A binder for this site on a bacterial Fic family protein has to handle opposite charges at close quarters. An acidic side chain lies among several basic ones, so a charge that complements one target residue may repel its neighbor. The uncharged surface on offer includes glycine, proline and the aliphatic stems of long polar side chains.

The target sequence is: MEHTDPDTDPVQKLLYVFREKPEQGIADPMKALGLSHKPTFRRNYLNPALSQGYLERTIPDKPNSPAQKYRLTGKGRQLIH

The starting design is a nanobody of 119 residues: QVQLVESGGGLVQPGGSLRLSCAASGFTFSDYNLYWVRQAPGKGPEWLSHMLRGESEGKYTDSVKGRFTISRDNAKNTLYLQMNSLKPDDTAVYYCVAEGGYYPSPIYWGQGTQVTVSS

Structure prediction before any mutation:
């Protein structure tokens, strides 16, 4: 399901945050979305965006790296244009 | 100079199979995100499948999940799409698409290969 109403879709909301700053960690996107609970953000926003290929890890070889950031993919950029 | 050249398209009957190939050059193949995108007449592009850099498994949109298989052969710099159980709705131009694992990366498109599923 690659096309949804952006006003109600957590993944689309997250992608719009990454449109403004395409490569970032989780702190700023959580603040922009009004979220303070990391597991909720990961479960409902980040992990679905990663699974659908809209975001990617900058360090995919080390998924638990403390330096991990996330970045819009070409697929993600096309969805939110 | 990045090049993506698709091949393997053609006319096939419903229920049939085709294997698309995408020969890539001009970049470090294993470091790029790779996609198959199709465009049917009168429709927007559909991003069917991808293998992001560092991933060993493909991901798929619902319309092709279970029927199509993406794979990459890094030794041959080639991306594949195995298409089984083809339906008339799969008729489209199929594009190989690549982008670097950095931002901003240009998005590179092949010329496309036509797949026609018709009885």

Numbering runs sequentially along each chain and follows no antibody scheme. Every structure here is a prediction, and every statement about binding is drawn from those predictions without any measurement.

The target presents E56, R57 and R71 on strands, G74, K75, R77 and Q78 on a helix, and P22, G53, P60 and T73 in loops. In the starting model, the binder's N33 and R53 engage E56, its CDR3 lies across R71, G74 and R77, and its framework residue W47 rests on K75 and Q78. Each trial makes one or more replacements in the baseline, meaning the best design so far, and is compared with it.

Trial 1 is E55D, which shortens a CDR2 acid that has no lasting contact with the target. The replacement is predicted to be tolerated, with essentially no change, and the baseline stays. D55 finds no partner either, so side-chain length probably matters little here in this pose.

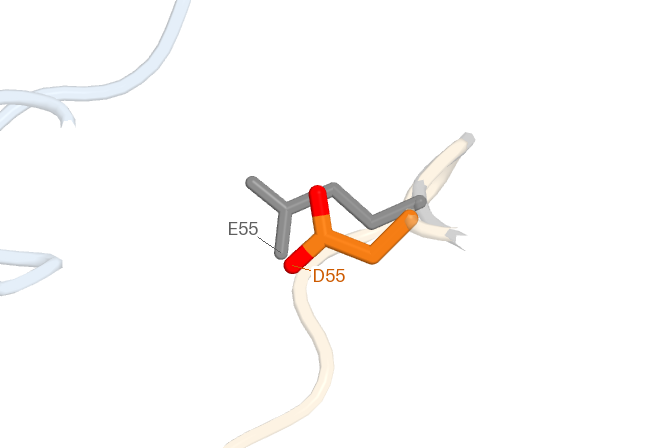
E55D, with no target residue near enough to draw; in the close-ups the old side chain is gray, the new one orange and target residues blue. The close-ups each come from a single predicted structure, whose polar contacts are dashed; the text counts only contacts that most of the models share.

Trial 2 is R53S+Y102F+I107V. In CDR2, R53 forms a salt bridge with the target's E56, hydrogen-bonds to the T58 backbone and lies against P60, close to the like-charged R71. In CDR3, Y102 grazes R71, and I107 rests on G74 and R77. Predicted affinity is much lower, and the variant cannot be placed reliably on the target. Losing the salt bridge is a plausible cause, but the three replacements are not separated.

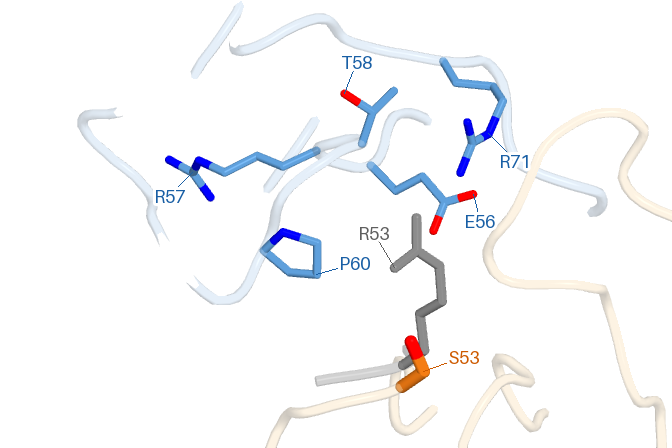
R53S, overlaid on the baseline pose, with target residues E56, R57, T58, P60 and R71.

Trial 3, Y35L, exchanges a CDR1 aromatic for a branched aliphatic residue. The tyrosine makes only glancing contact with the target's T73, G74 and K75. The predicted effect is strongly negative, and no dependable binding pose emerges. Such light contacts do not explain so large a loss, although the ring may fill space or support nearby binder loops in a way leucine cannot.

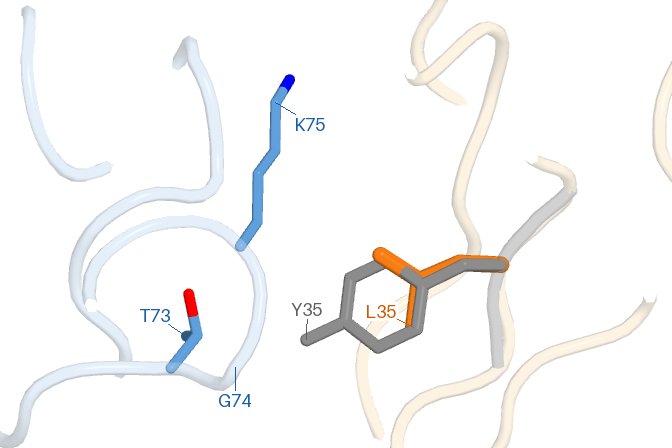
Y35L, overlaid on the baseline pose, with target residues T73, G74 and K75.

Trial 4, Y35T, gives the same position beside the target's T73, G74 and K75 a small side chain that retains a hydroxyl. This is predicted to be severely damaging, and the pose is again uncertain. Since neither a hydrophobic chain nor a small alcohol stands in for tyrosine, the ring is probably what matters.

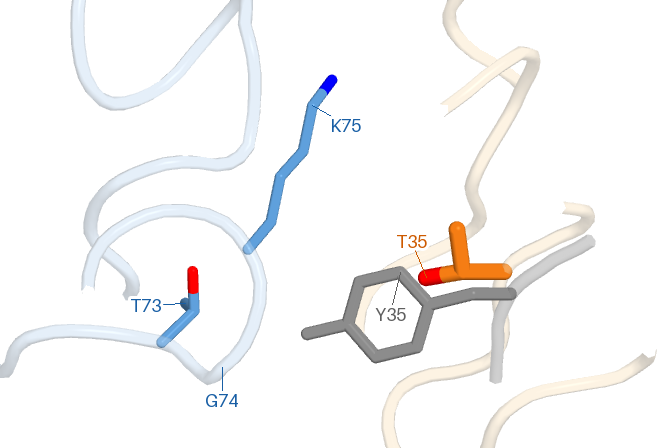
Y35T with target residues T73, G74 and K75.

Trial 5, R53K, keeps the positive charge at the position that meets the target's E56, T58 and P60. Predicted affinity is lower, and the baseline is retained. The model gives no trustworthy placement from which to read contacts. Lysine's compact amine may be less able than arginine's broad guanidinium to serve an acid and a backbone carbonyl together.

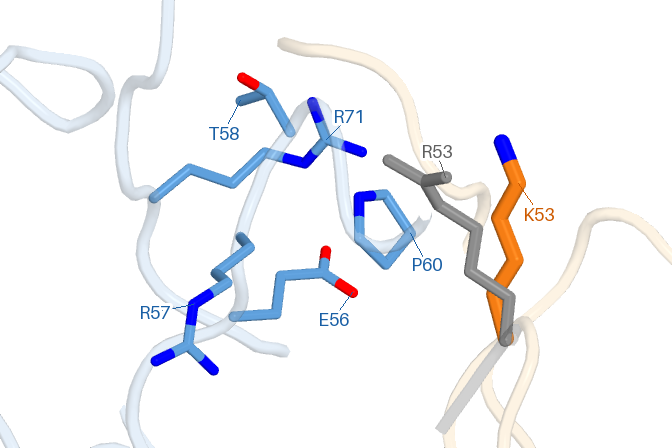
R53K with target residues E56, R57, T58, P60 and R71.

Trial 6, E99D, removes a methylene from a CDR3 acid. E99 rests on the target's T73, hydrogen-bonds to the G74 backbone and forms a salt bridge with R77, while lying near the like-charged E56. The replacement is predicted to be highly advantageous and enters the baseline. D99 keeps the backbone hydrogen bond and sits against G74, although the salt bridge and the close approach to E56 are both absent from this model. Elsewhere, the binder's L52 gains contact with G53, R53 bonds to the R57 backbone, and I107 reaches Q78. The shorter acid may fit the start of the helix better, letting the surrounding loops settle onto the target.

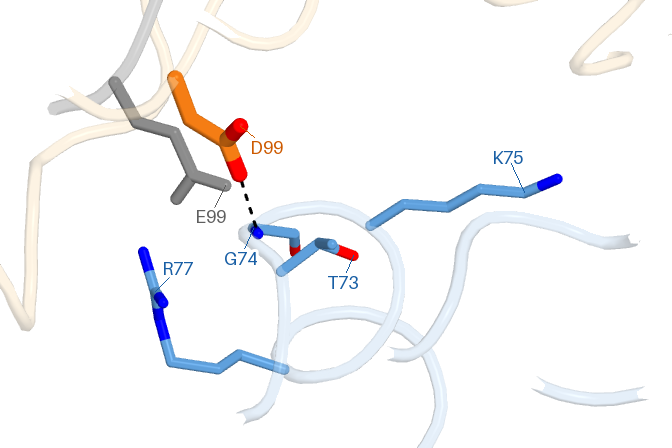
E99D with target residues T73, G74, K75 and R77.

Trial 7 is F29I+Y35F+L52I. In the current baseline, F29 of CDR1 has no persistent target contact, Y35 lies against the target's K75, and L52 covers G53 and E56. Predicted affinity is higher, and all three replacements are carried forward. F35 and I52 touch the same residues as their predecessors, and I29 remains out of contact. The gains appear elsewhere: the binder's E55 forms a salt bridge with R57, D99 forms one with R77, and I107 contacts R77. A subtle change of fit could be responsible, but no single replacement can be credited. Position 35 evidently can do without its hydroxyl in this setting.

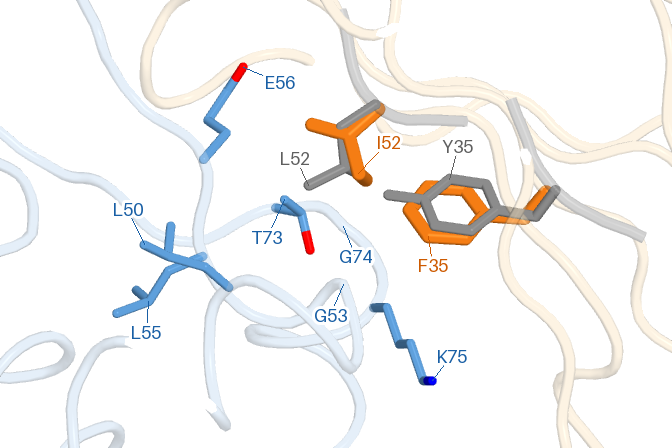
L52I and Y35F with target residues L50, G53, L55, E56, T73, G74 and K75.

Trial 8 is R53F+D99T+S105E. R53 now engages the target's E56, P60 and the R57 backbone. D99 contacts T73, G74 and R77, and is itself near E56. S105, in CDR3, hydrogen-bonds to R77 through its backbone. The combination is predicted to be very damaging, and it has no well-defined pose. An acid near R77 might seem complementary, but any benefit is probably outweighed by removing the charges at both 53 and 99.

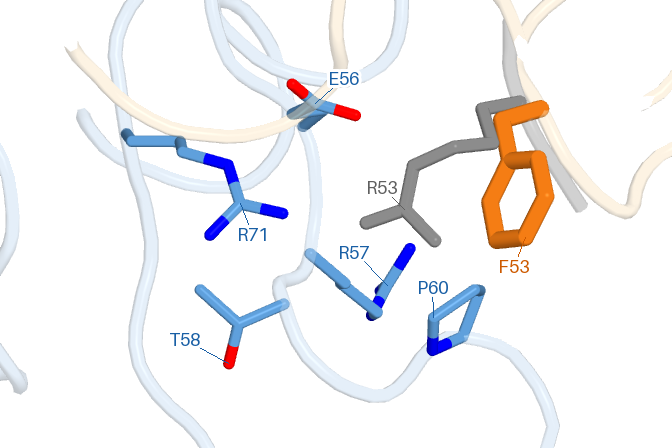
R53F, overlaid on the baseline pose, with target residues E56, R57, T58, P60 and R71.

Trial 9, G58A, adds a methyl group to a CDR2 glycine that makes no regular contact with the target. The predicted effect is neutral, and the replacement is not adopted. A58 also stays clear of the target, while the binder's Y103 loses a contact with L72 at no evident cost. There seems to be room for the methyl but nothing for it to gain.

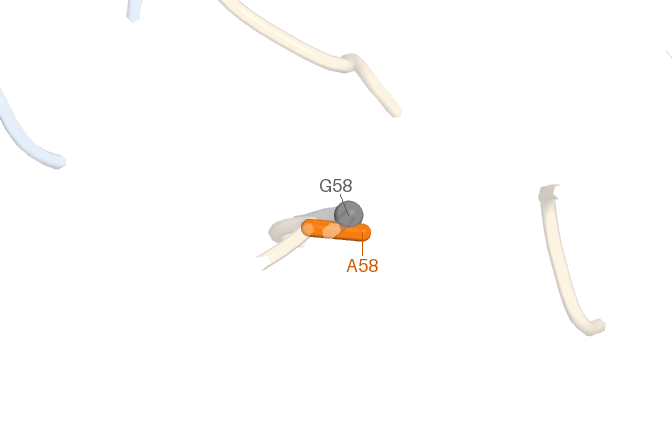
G58A, with no target residue close enough to be shown.

Trial 10, I107F, puts an aromatic ring where isoleucine lies along the target helix at G74, R77 and Q78. The predicted effect is negative, so isoleucine stays. F107 touches only G74. The binder's S105 gains a hydrogen bond to R77, but I52 loses its contacts with G53 and E56, and R53 loses its bond to the R57 backbone. The larger ring may shift the binder enough to loosen CDR2 across the interface.

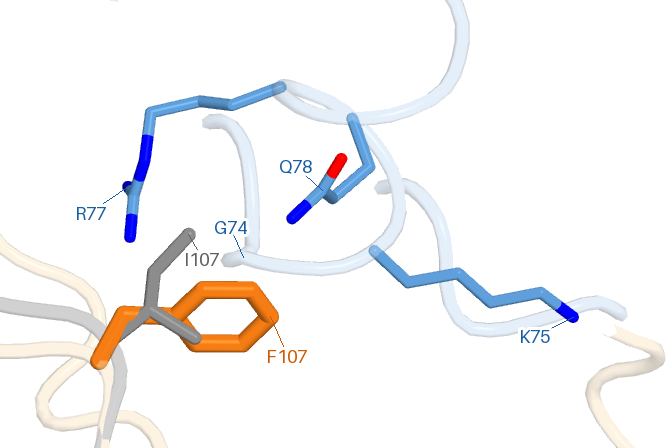
I107F with target residues G74, K75, R77 and Q78.

Trial 11, Y102S, trims a CDR3 tyrosine that only brushes the target's R71. It is predicted to be advantageous and becomes part of the baseline. S102 has no stable target contact. The neighboring Y103 gains contact with R71 while leaving L72 and R77, and the binder's G101 loses its backbone hydrogen bond to R71. These changes do not clearly account for the improvement, though removing a bulky, little-used ring may let the loop sit more comfortably.

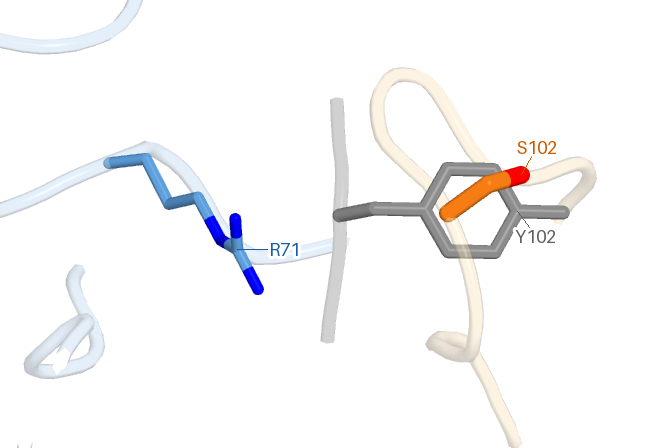
Y102S with target residue R71.

Trial 12 is I52D+D99S+I107K. At this point I52 covers the target's G53 and E56, D99 holds G74 and R77, and I107 rests on G74 and Q78. Predicted affinity is far lower, with no credible arrangement of the complex. Each replacement has a possible liability: D52 brings an acid toward E56, S99 gives up the salt bridge, and K107 brings positive charge toward a basic helix. Their shares of the loss are unknown.

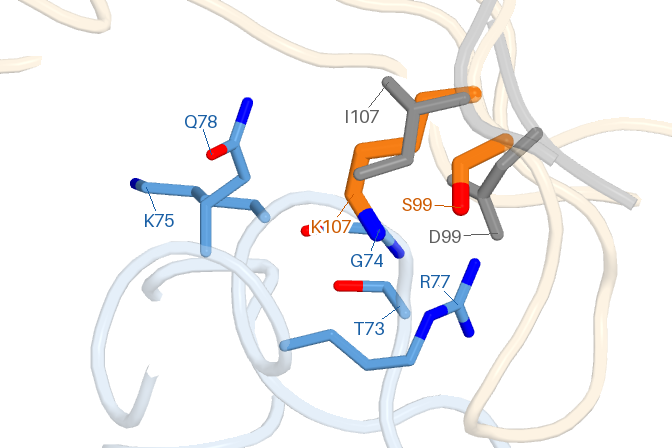
D99S and I107K, overlaid on the baseline pose, with target residues T73, G74, K75, R77 and Q78.

Trial 13, N33H, substitutes an imidazole for the CDR1 amide that hydrogen-bonds to the target's E56. The predicted effect is sharply negative, and the binder's position becomes uncertain. Histidine can also donate a hydrogen bond, so the likely problem is its greater bulk or the different placement of its donor.

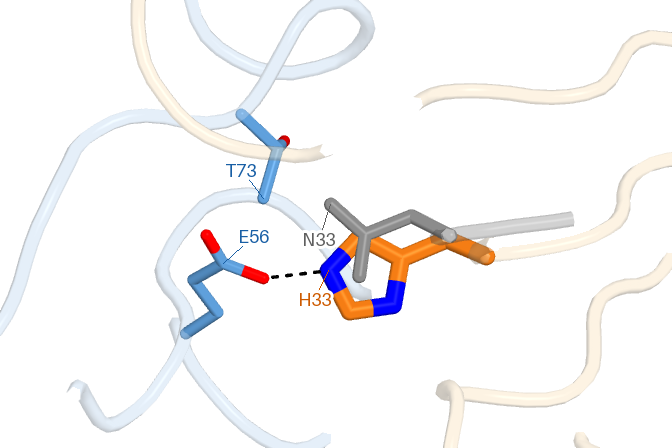
N33H with target residues E56 and T73.

Trial 14 applies R53K to the current baseline, where the arginine contacts the target's E56, P60 and the R57 backbone. As in trial 5, predicted affinity is lower and arginine is kept. This time the contacts can be read. K53 preserves the salt bridge with E56 and remains close to R71, but loses the backbone hydrogen bond and the contact with P60. The binder's D99 also comes away from T73. Charge alone therefore seems to supply only part of what arginine contributes.

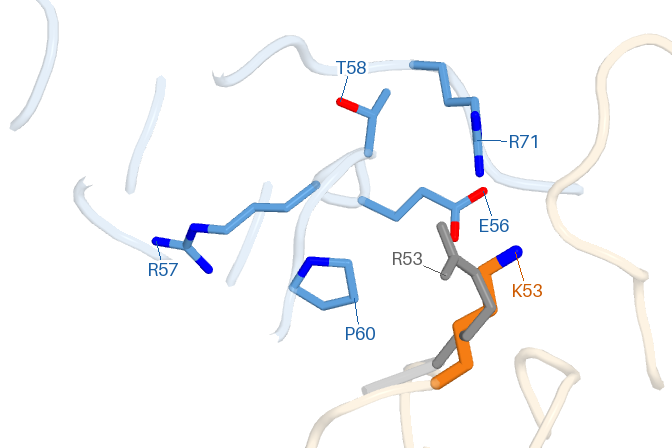
R53K with target residues E56, R57, T58, P60 and R71.

Trial 15 is I52W+R53K+D99T. It alters the neighboring CDR2 residues that cover the target's G53, E56 and P60, along with the acid that meets G74 and R77. The set is predicted to be heavily damaging and yields no reliable pose. R53K alone costs less in this same baseline, so crowding by tryptophan, loss of the acid, or both probably add to the penalty.

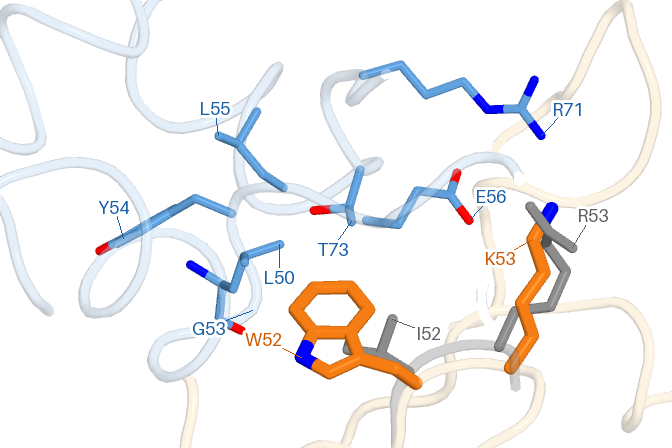
I52W and R53K, overlaid on the baseline pose, with target residues including G53, E56, R71 and T73.

Trial 16, I52W+G54H+I107H, introduces rings at three positions. I52 lies on the target's G53 and E56, G54 of CDR2 just reaches P60, and I107 lies on G74 and Q78. Predicted affinity is much lower, and the model does not settle on a placement. Too much bulk against a close-fitting surface would be consistent with I107F, but any of these replacements could be responsible.

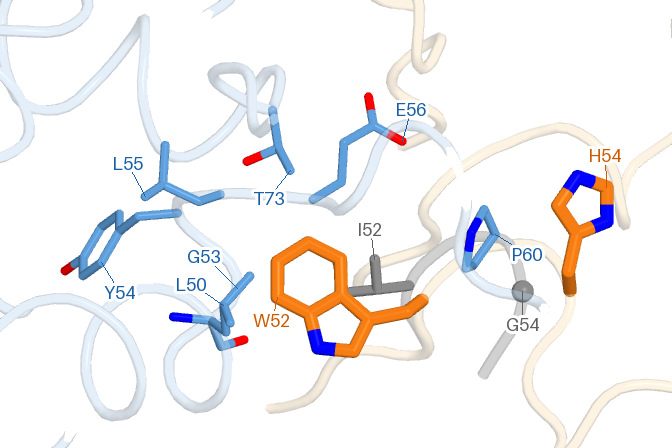
I52W and G54H, overlaid on the baseline pose, with target residues including G53, E56, P60 and T73.

Trial 17, Y103K, exchanges the CDR3 ring resting on the target's P22 and R71 for a flexible cation. This is predicted to be damaging, and tyrosine is retained. K103 makes no sustained contact with the target. A flat ring suits both proline and arginine, whereas lysine offers less packing surface and may be repelled by R71.

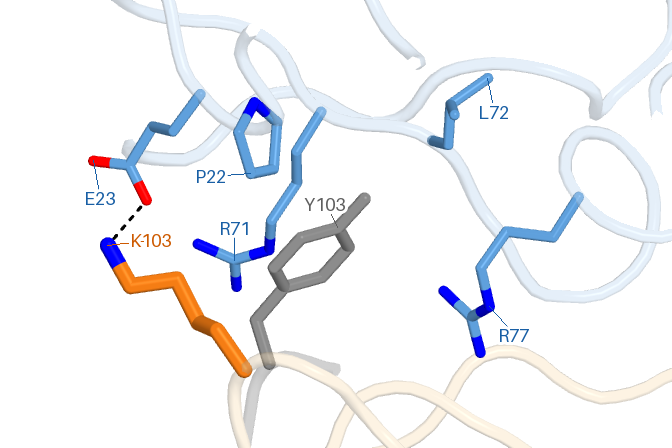
Y103K with target residues P22, E23, R71, L72 and R77.

Trial 18, S105P, changes the residue whose backbone hydrogen-bonds to the target's R77. The predicted effect is negative, and the baseline stands. P105 touches R77 without the hydrogen bond, and the binder's D99 loses contact with T73. Proline restricts the backbone and lacks an amide hydrogen, either of which could upset the loop's bonding geometry.

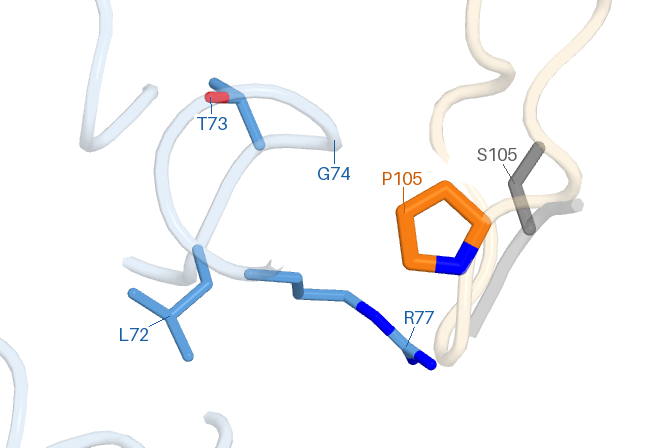
S105P with target residues L72, T73, G74 and R77.

Trial 19 is F35M+H50G+D99N. F35 lies against the target's K75, while H50 in CDR2 hydrogen-bonds to the S51 backbone and touches Q52 and G53. D99 contacts T73, G74 and R77. Predicted affinity is far lower, and no convincing pose is found. The variant gives up an aromatic ring, the histidine side chain and a negative charge at once, so the cause cannot be narrowed to one.

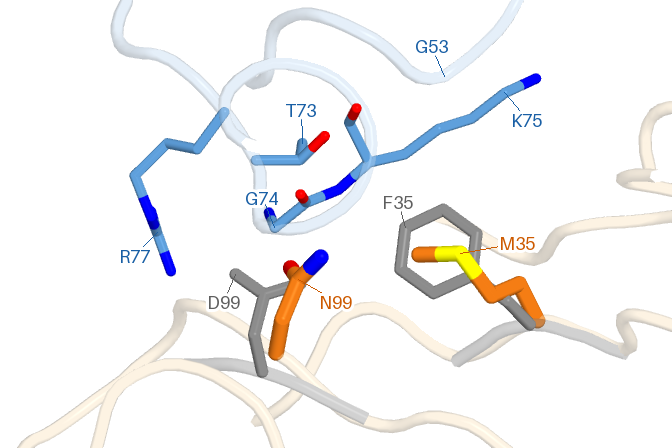
D99N and F35M, overlaid on the baseline pose, with target residues G53, T73, G74, K75 and R77.

The best design overall is the baseline reached in trial 11, which carries F29I+Y35F+L52I+E99D+Y102S. Its interface is modelled with confidence, and its predicted affinity is much higher than that of the starting design.

Its sequence is: QVQLVESGGGLVQPGGSLRLSCAASGFTISDYNLFWVRQAPGKGPEWLSHMIRGESEGKYTDSVKGRFTISRDNAKNTLYLQMNSLKPDDTAVYYCVADGGSYPSPIYWGQGTQVTVSS

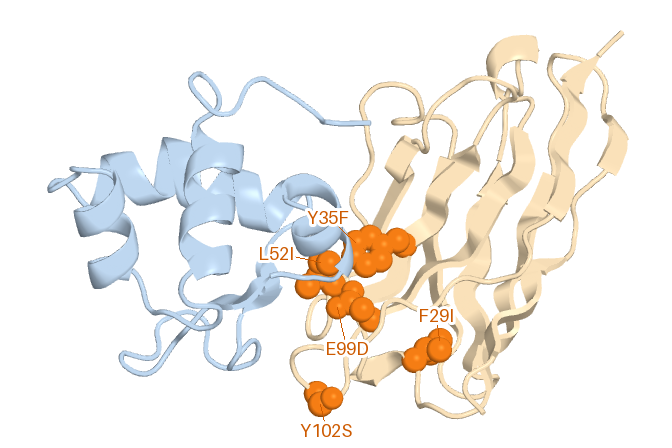
The whole final complex, with the target in pale blue, the binder in pale orange and the side chains that differ from the start as orange spheres.

The predictions favor a binder that meets this target's charges with side chains of the right shape and length. Around the target's E56, they favor the small amide of N33 and the arginine at 53, which also reaches P60 and the R57 backbone. At the target's G74 and R77, they favor aspartate at 99, the largest gain from a single replacement, together with a backbone at 105 that can hydrogen-bond to R77. In the final model, the binder's H50 adds a bond to the S51 backbone, and E55 pairs with R57, though neither is tested alone in that setting.

For packing, the predictions favor an aromatic ring at 35 against the target's K75, tyrosine at 103 over P22 and R71, and medium-sized aliphatic residues at 52 and 107 against the glycine-containing surfaces. Framework W47 lies on K75 and Q78 in both the starting and final models but is never varied. Position 102 does better with serine than tyrosine, and 58 accepts glycine or alanine.

The replacements to avoid, on these predictions, are histidine at 33, leucine or threonine at 35, lysine at 53 or 103, proline at 105 and phenylalanine at 107. Removing the charge at 99, or putting an acid or tryptophan at 52, also looks unfavorable, although that evidence comes only from combined replacements.